The starting design was a 112-residue nanobody modelled against a rhodanese-like domain-containing protein from Bacillales.

Target: MEHQPLSVDNLVQKTKDKAPLVLLDVRDAEKFRTGSLQLDGVPLLHLPYAAMQEKNGLSELIANLPPEAQIVTVCTSGNKAEKAAALLREQGLTALSLNGGLTAWRKQNGEK

Starting nanobody: EVQLVESGGGLVQAGGSLRLSCVASGIGASLNFAAWYRQPPGNERDWVATIFRDQIQYADSVKGRFTVSRDNAKNTLYLQMNSLEPEDTATYYCWDWKRYIWGQGTLVTVSS

Numbering runs sequentially along each chain, not by an antibody scheme. In the binder's CDR2, Phe52 lay against target Leu45 and Leu61, Arg53 against Glu60, and Gln57 against Phe32. In CDR3, Trp97 and Tyr100 rested on target Pro43 and Pro66, respectively, and Lys98 hydrogen-bonded to the target's Ala63 backbone. All structures and effects described here were computed, not measured.

The first design changed Phe33 to Ser in CDR1 and Tyr100 to Val. Phe33 had grazed target Asn64 and Leu65, while Tyr100 covered Pro66. The pair was predicted to weaken binding, and the nanobody could not be placed reliably. Losing aromatic surface was a plausible cause, though neither substitution was isolated.

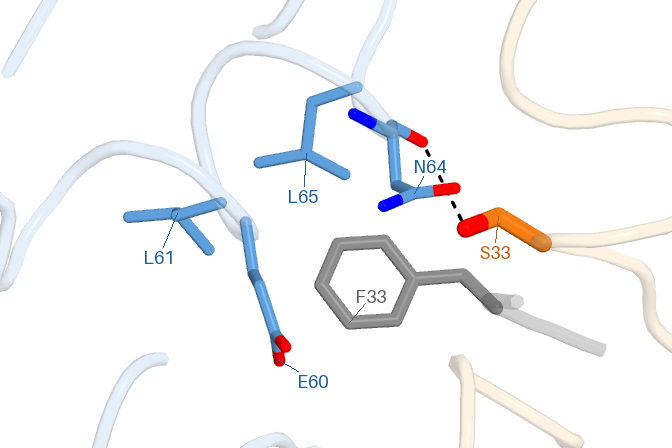
Phe33 to Ser, with the old side chain gray, the new one orange, and target Glu60, Leu61, Asn64 and Leu65 blue. Here and below, any dashes link polar atoms that lie close in one sampled model; only those that persist from model to model count as bonds in the text.

Arg53 to Leu replaced the side chain lying against Glu60, on a target helix. Predicted binding strength was far higher than for the start, and this design became the baseline. Leu53 still met Glu60, binder Asn32 gained packing on target Asn64, and Gln57 left target Phe32. The site may have suited a compact nonpolar group better than a flexible charged one.

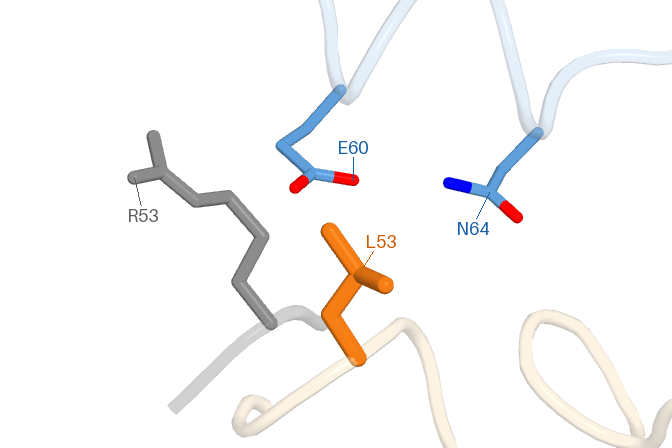
Arg53 to Leu beside target Glu60 and Asn64.

Asn32 to Tyr and Lys98 to Leu altered two binder residues that touched target Asn64, with Asn32 hydrogen-bonding to it and Lys98 to the Ala63 backbone. In the modelled complex, the pair sharply reduced affinity. No dependable pose emerged, perhaps because both hydrogen bonds were disturbed.

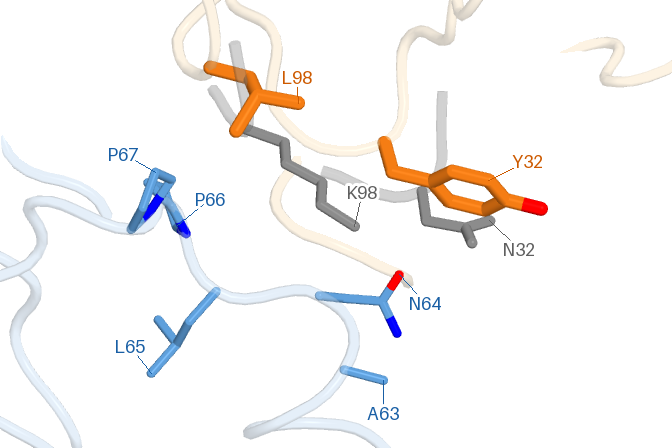
Asn32 to Tyr and Lys98 to Leu along target Ala63 through Pro67.

Gln55 to Glu changed a residue that leaned on target His46 and hydrogen-bonded to its backbone. One would expect this variant to bind more weakly than the baseline. Glu55 only brushed target Phe32 and His46. A carboxylate cannot donate a hydrogen bond as an amide can, which probably mattered here.

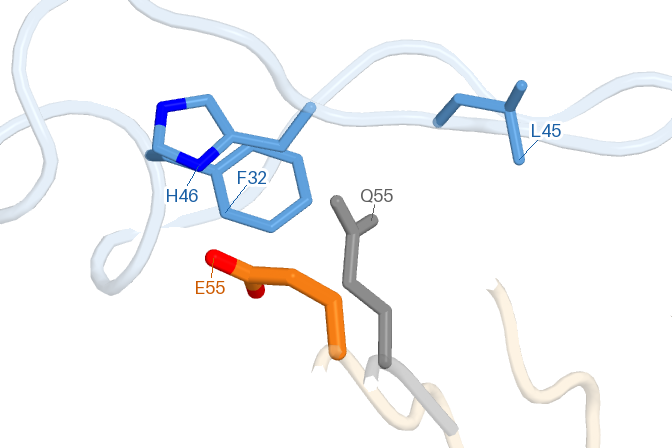
Gln55 to Glu near target Phe32, Leu45 and His46.

Lys98 to Met came with Tyr100 to Phe. The lysine had engaged target Ala63 and Asn64, and the tyrosine Pro20, Pro66 and Glu68. In silico, affinity declined steeply relative to the baseline. The pose was uncertain, but methionine lacks lysine's hydrogen-bonding amine, offering one possible explanation.

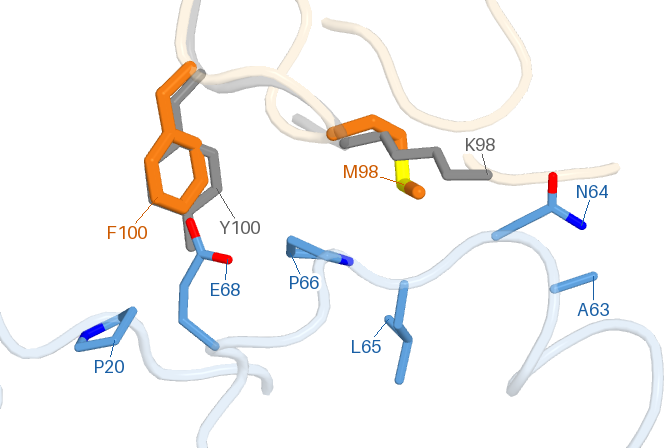
Lys98 to Met and Tyr100 to Phe, laid onto the earlier pose, near target Pro20, Ala63, Asn64, Pro66 and Glu68.

Gln55 to Asn shortened the side chain that reached the target's His46 backbone. The substitution was predicted to weaken binding. Asn55 scarcely met His46 and lost the hydrogen bond, suggesting that the amide also needed glutamine's length.

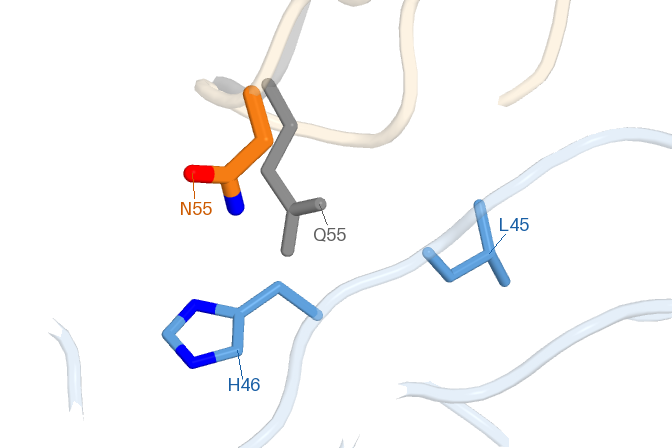
Gln55 to Asn beside target Leu45 and His46.

The next design combined Asn32 to Ser with Tyr58 to Arg. Asn32 had bonded to and packed against target Asn64, whereas Tyr58 had no lasting contact. Computed binding strength was lower than for the baseline. Ser32 kept the hydrogen bond but lost the packing, a possible cause, while Arg58 found no steady partner.

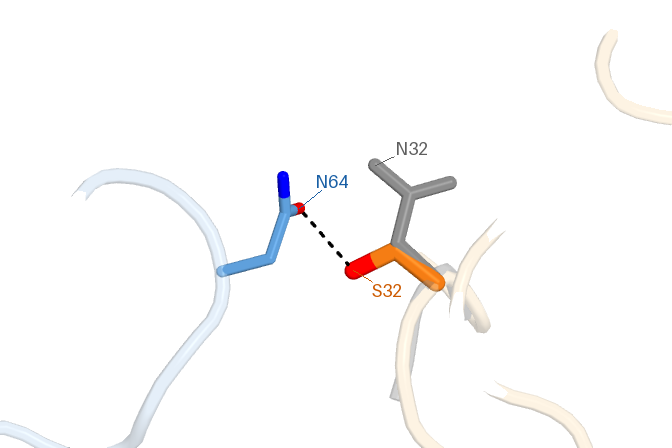
Asn32 to Ser beside target Asn64.

Phe52 to Ser removed a ring nestled against target Leu45, Leu61 and Asn64. The modelled effect was reduced affinity. Ser52 met target Pro43 and Leu45 and bonded to the Leu44 backbone, but binder Gln55 lost its hold on His46. The new bond apparently did not repay the lost contacts.

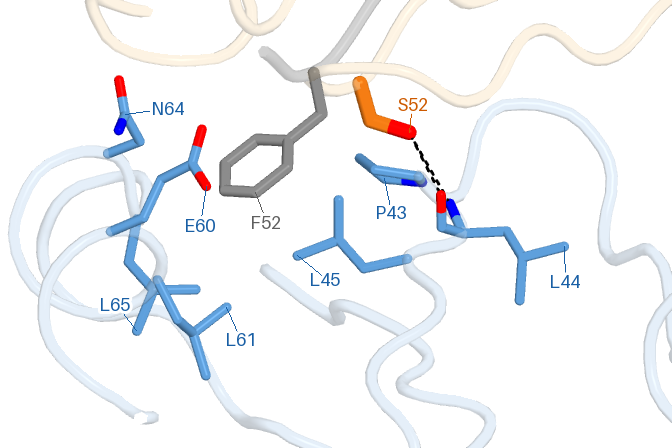
Phe52 to Ser among target Pro43, Leu44, Leu45, Leu61 and Asn64.

Gln57 to Ile replaced a residue that only skimmed target Phe32 and Leu44. This variant would be expected to bind more weakly than the baseline. Ile57 packed against both residues and Leu45, although binder Asn32 lost its packing on target Asn64. The contacts did not clearly explain the decline.

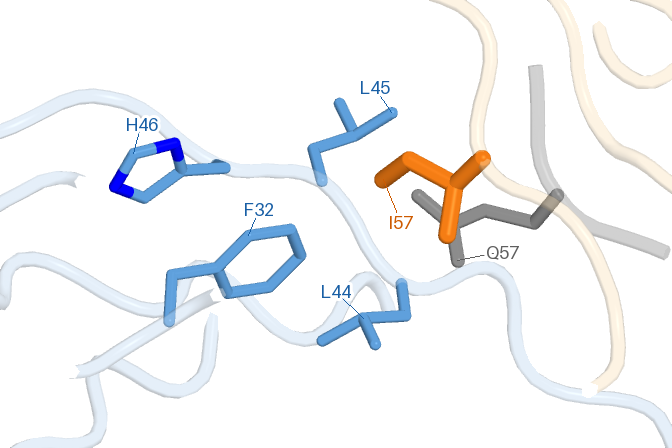
Gln57 to Ile near target Phe32, Leu44, Leu45 and His46.

Tyr100 to Phe, now alone, removed the hydroxyl from the ring touching target Pro20, Pro66 and Glu68. In silico, affinity was on par with the baseline, which was retained. Phe100 kept the Pro66 and Glu68 contacts. The hydroxyl seemed dispensable, implicating Lys98 to Met in the earlier paired loss.

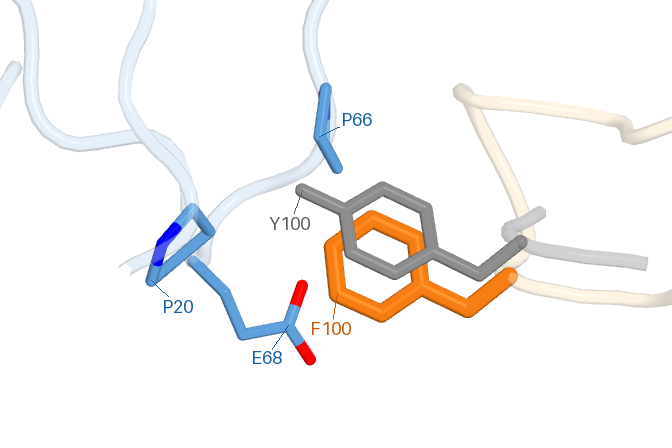
Tyr100 to Phe beside target Pro20, Pro66 and Glu68.

Phe52 to Met exchanged the ring on target Leu45, Leu61 and Asn64 for a flexible chain. It was predicted to weaken binding greatly. Met52 touched target Pro43 and Leu45 but no longer Leu61 or Asn64. Ring shape probably mattered, though the contacts left unclear why methionine fared worse than serine.

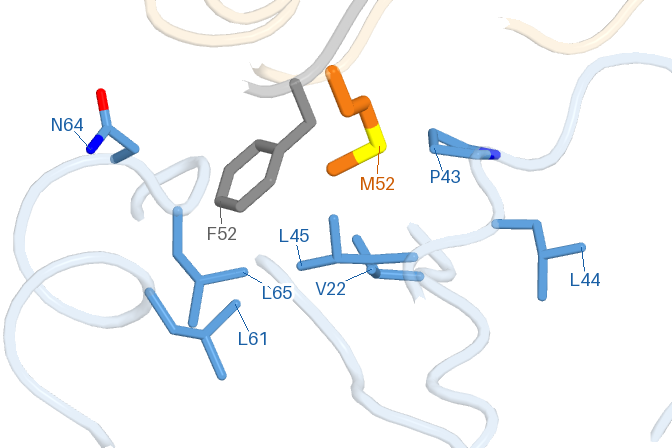
Phe52 to Met among target Pro43, Leu45, Leu61 and Asn64.

Phe52 to Tyr was paired with Tyr100 to Arg. The first position had contacted target Leu45, Leu61 and Asn64, and the second Pro20, Pro66 and Glu68. Predicted binding strength was higher than for the baseline, so both substitutions were carried forward. Tyr52 kept Leu45 and Arg100 both prolines, while binder Phe33 gained target Asn64 and framework Trp47 gained target Asp40 and Gly41. This resettling may have helped, but neither substitution could be credited alone.

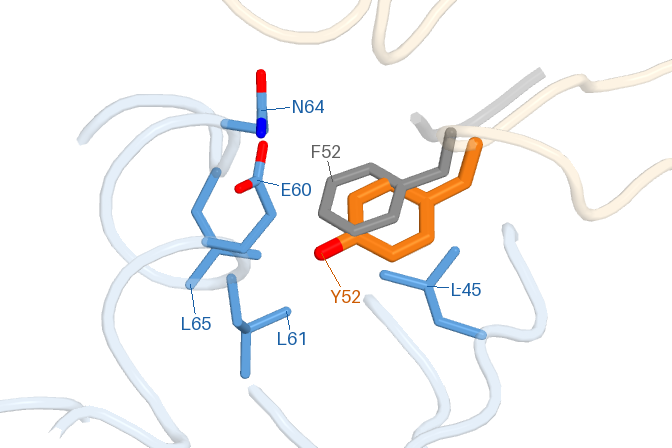
Phe52 to Tyr near target Leu45, Glu60, Leu61, Asn64 and Leu65.

Arg100 to Ile removed the charge from the residue spanning target Pro20 and Pro66. The change was affinity-neutral in the model, and arginine stayed. Ile100 touched both prolines, suggesting that nonpolar contact mattered more here than charge.

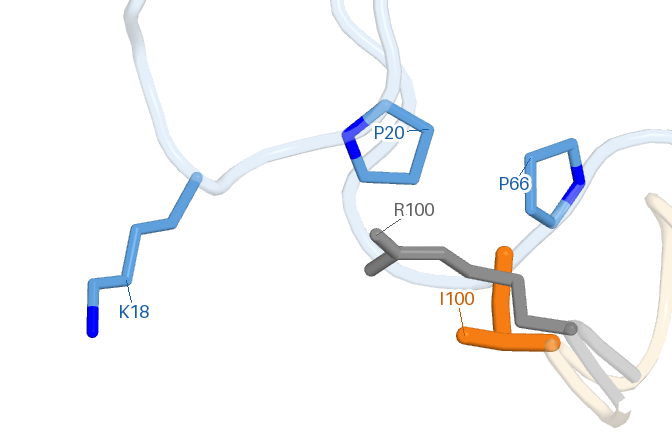
Arg100 to Ile beside target Lys18, Pro20 and Pro66.

Phe33 to Tyr added a hydroxyl to a ring surrounded by target Pro43, Leu45, Asn64 and Pro66. One would expect far weaker binding than with the baseline. No reliable pose was found, possibly because this largely nonpolar site offered the hydroxyl neither room nor a partner.

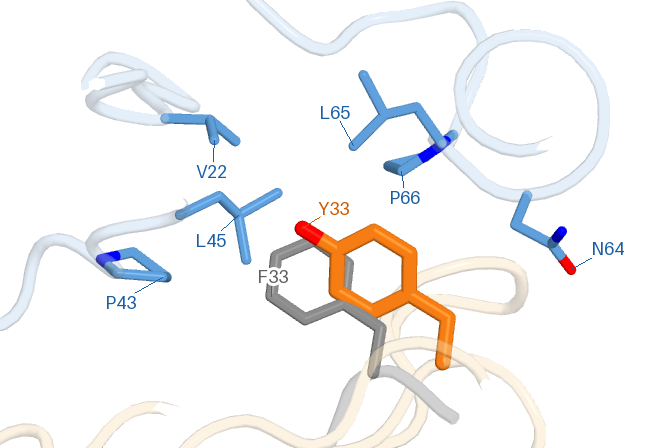
Phe33 to Tyr among target Val22, Pro43, Leu45, Asn64, Leu65 and Pro66.

Tyr58 to Arg, by itself, altered a residue now just grazing target Gln38. Computed affinity matched the baseline, and tyrosine stayed. Arg58 was equally peripheral. This pointed to Asn32 to Ser as the liability in their earlier pairing, although the baseline had since changed.

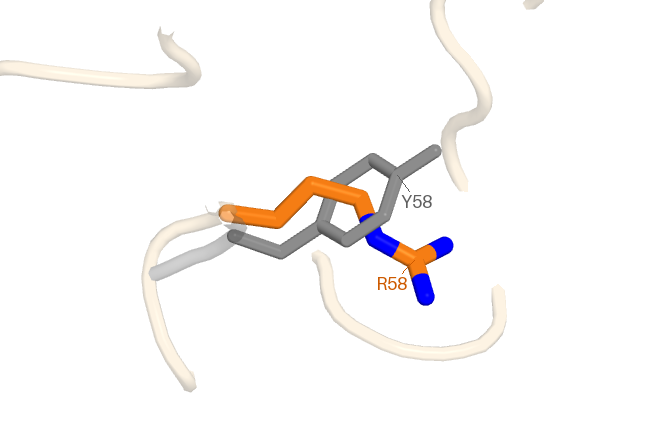
Tyr58 to Arg, with no target residue close enough to be drawn.

Lys98 to Asp reversed the charge of the residue that bonded to the target's Ala63 backbone and lay against Asn64. It was predicted to weaken binding severely. Asp98 made only glancing contact with target Asn64, Leu65 and Pro66. A short carboxylate presumably could not replace a long hydrogen-bond donor.

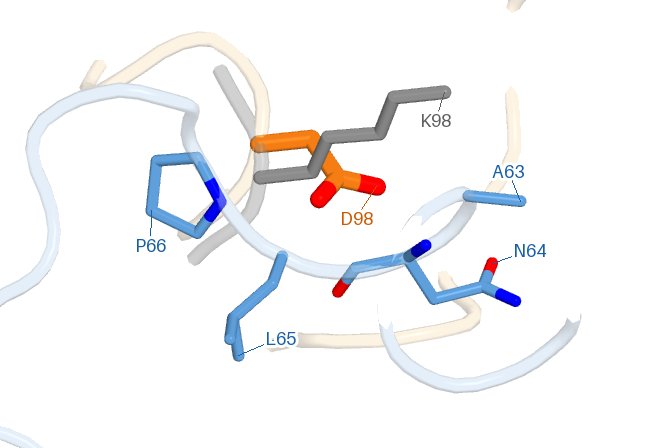
Lys98 to Asp along target Ala63 through Pro66.

Thr50 to Phe and Trp97 to Asp both involved target Pro43, which the threonine had brushed and the tryptophan covered. Together they greatly reduced modelled affinity. Phe50 met target Gly41, Val42 and Pro43, and Asp97 shifted to Pro66. Binder Phe33 and Gln55 lost target Pro43 and His46, respectively. Crowding by the new ring, loss of the old one, or both could have been responsible.

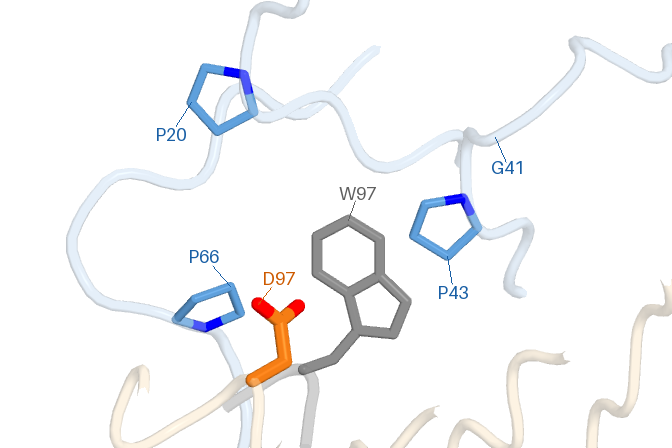
Trp97 to Asp near target Pro20, Gly41, Pro43 and Pro66.

The best design overall carried Phe52 to Tyr, Arg53 to Leu and Tyr100 to Arg. Its interface was modelled with confidence, and its predicted binding was far stronger than at the start.

Final nanobody: EVQLVESGGGLVQAGGSLRLSCVASGIGASLNFAAWYRQPPGNERDWVATIYLDQIQYADSVKGRFTVSRDNAKNTLYLQMNSLEPEDTATYYCWDWKRRIWGQGTLVTVSS

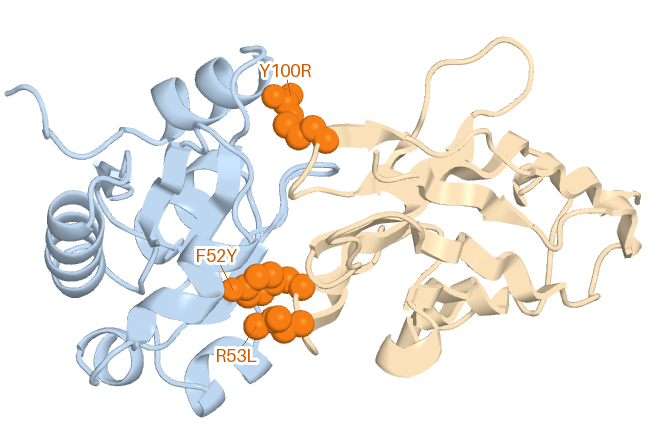
The final complex, with the target pale blue, the binder pale orange and the substituted side chains as orange spheres.

The predictions favored a binder that covered the target's prolines and leucines with rings: Phe33 among Pro43, Leu45 and Pro66, an aromatic residue at 52 on Leu45, and probably Trp97 on Pro43. Leucine at binder position 53, against target Glu60, gave the clearest gain. Position 100 was more tolerant, with Tyr, Phe, Arg and Ile all reaching target Pro66.

Around this patch, they favored polar side chains of suitable reach: Gln55 to the target's His46 backbone, Lys98 to its Ala63 backbone, Gln57 to its Leu44 backbone, and probably Asn32 to its Asn64. They argued against a hydroxyl on binder Phe33, serine or methionine at 52, a shorter or acidic residue at 55, isoleucine at 57, and loss of the amine at 98.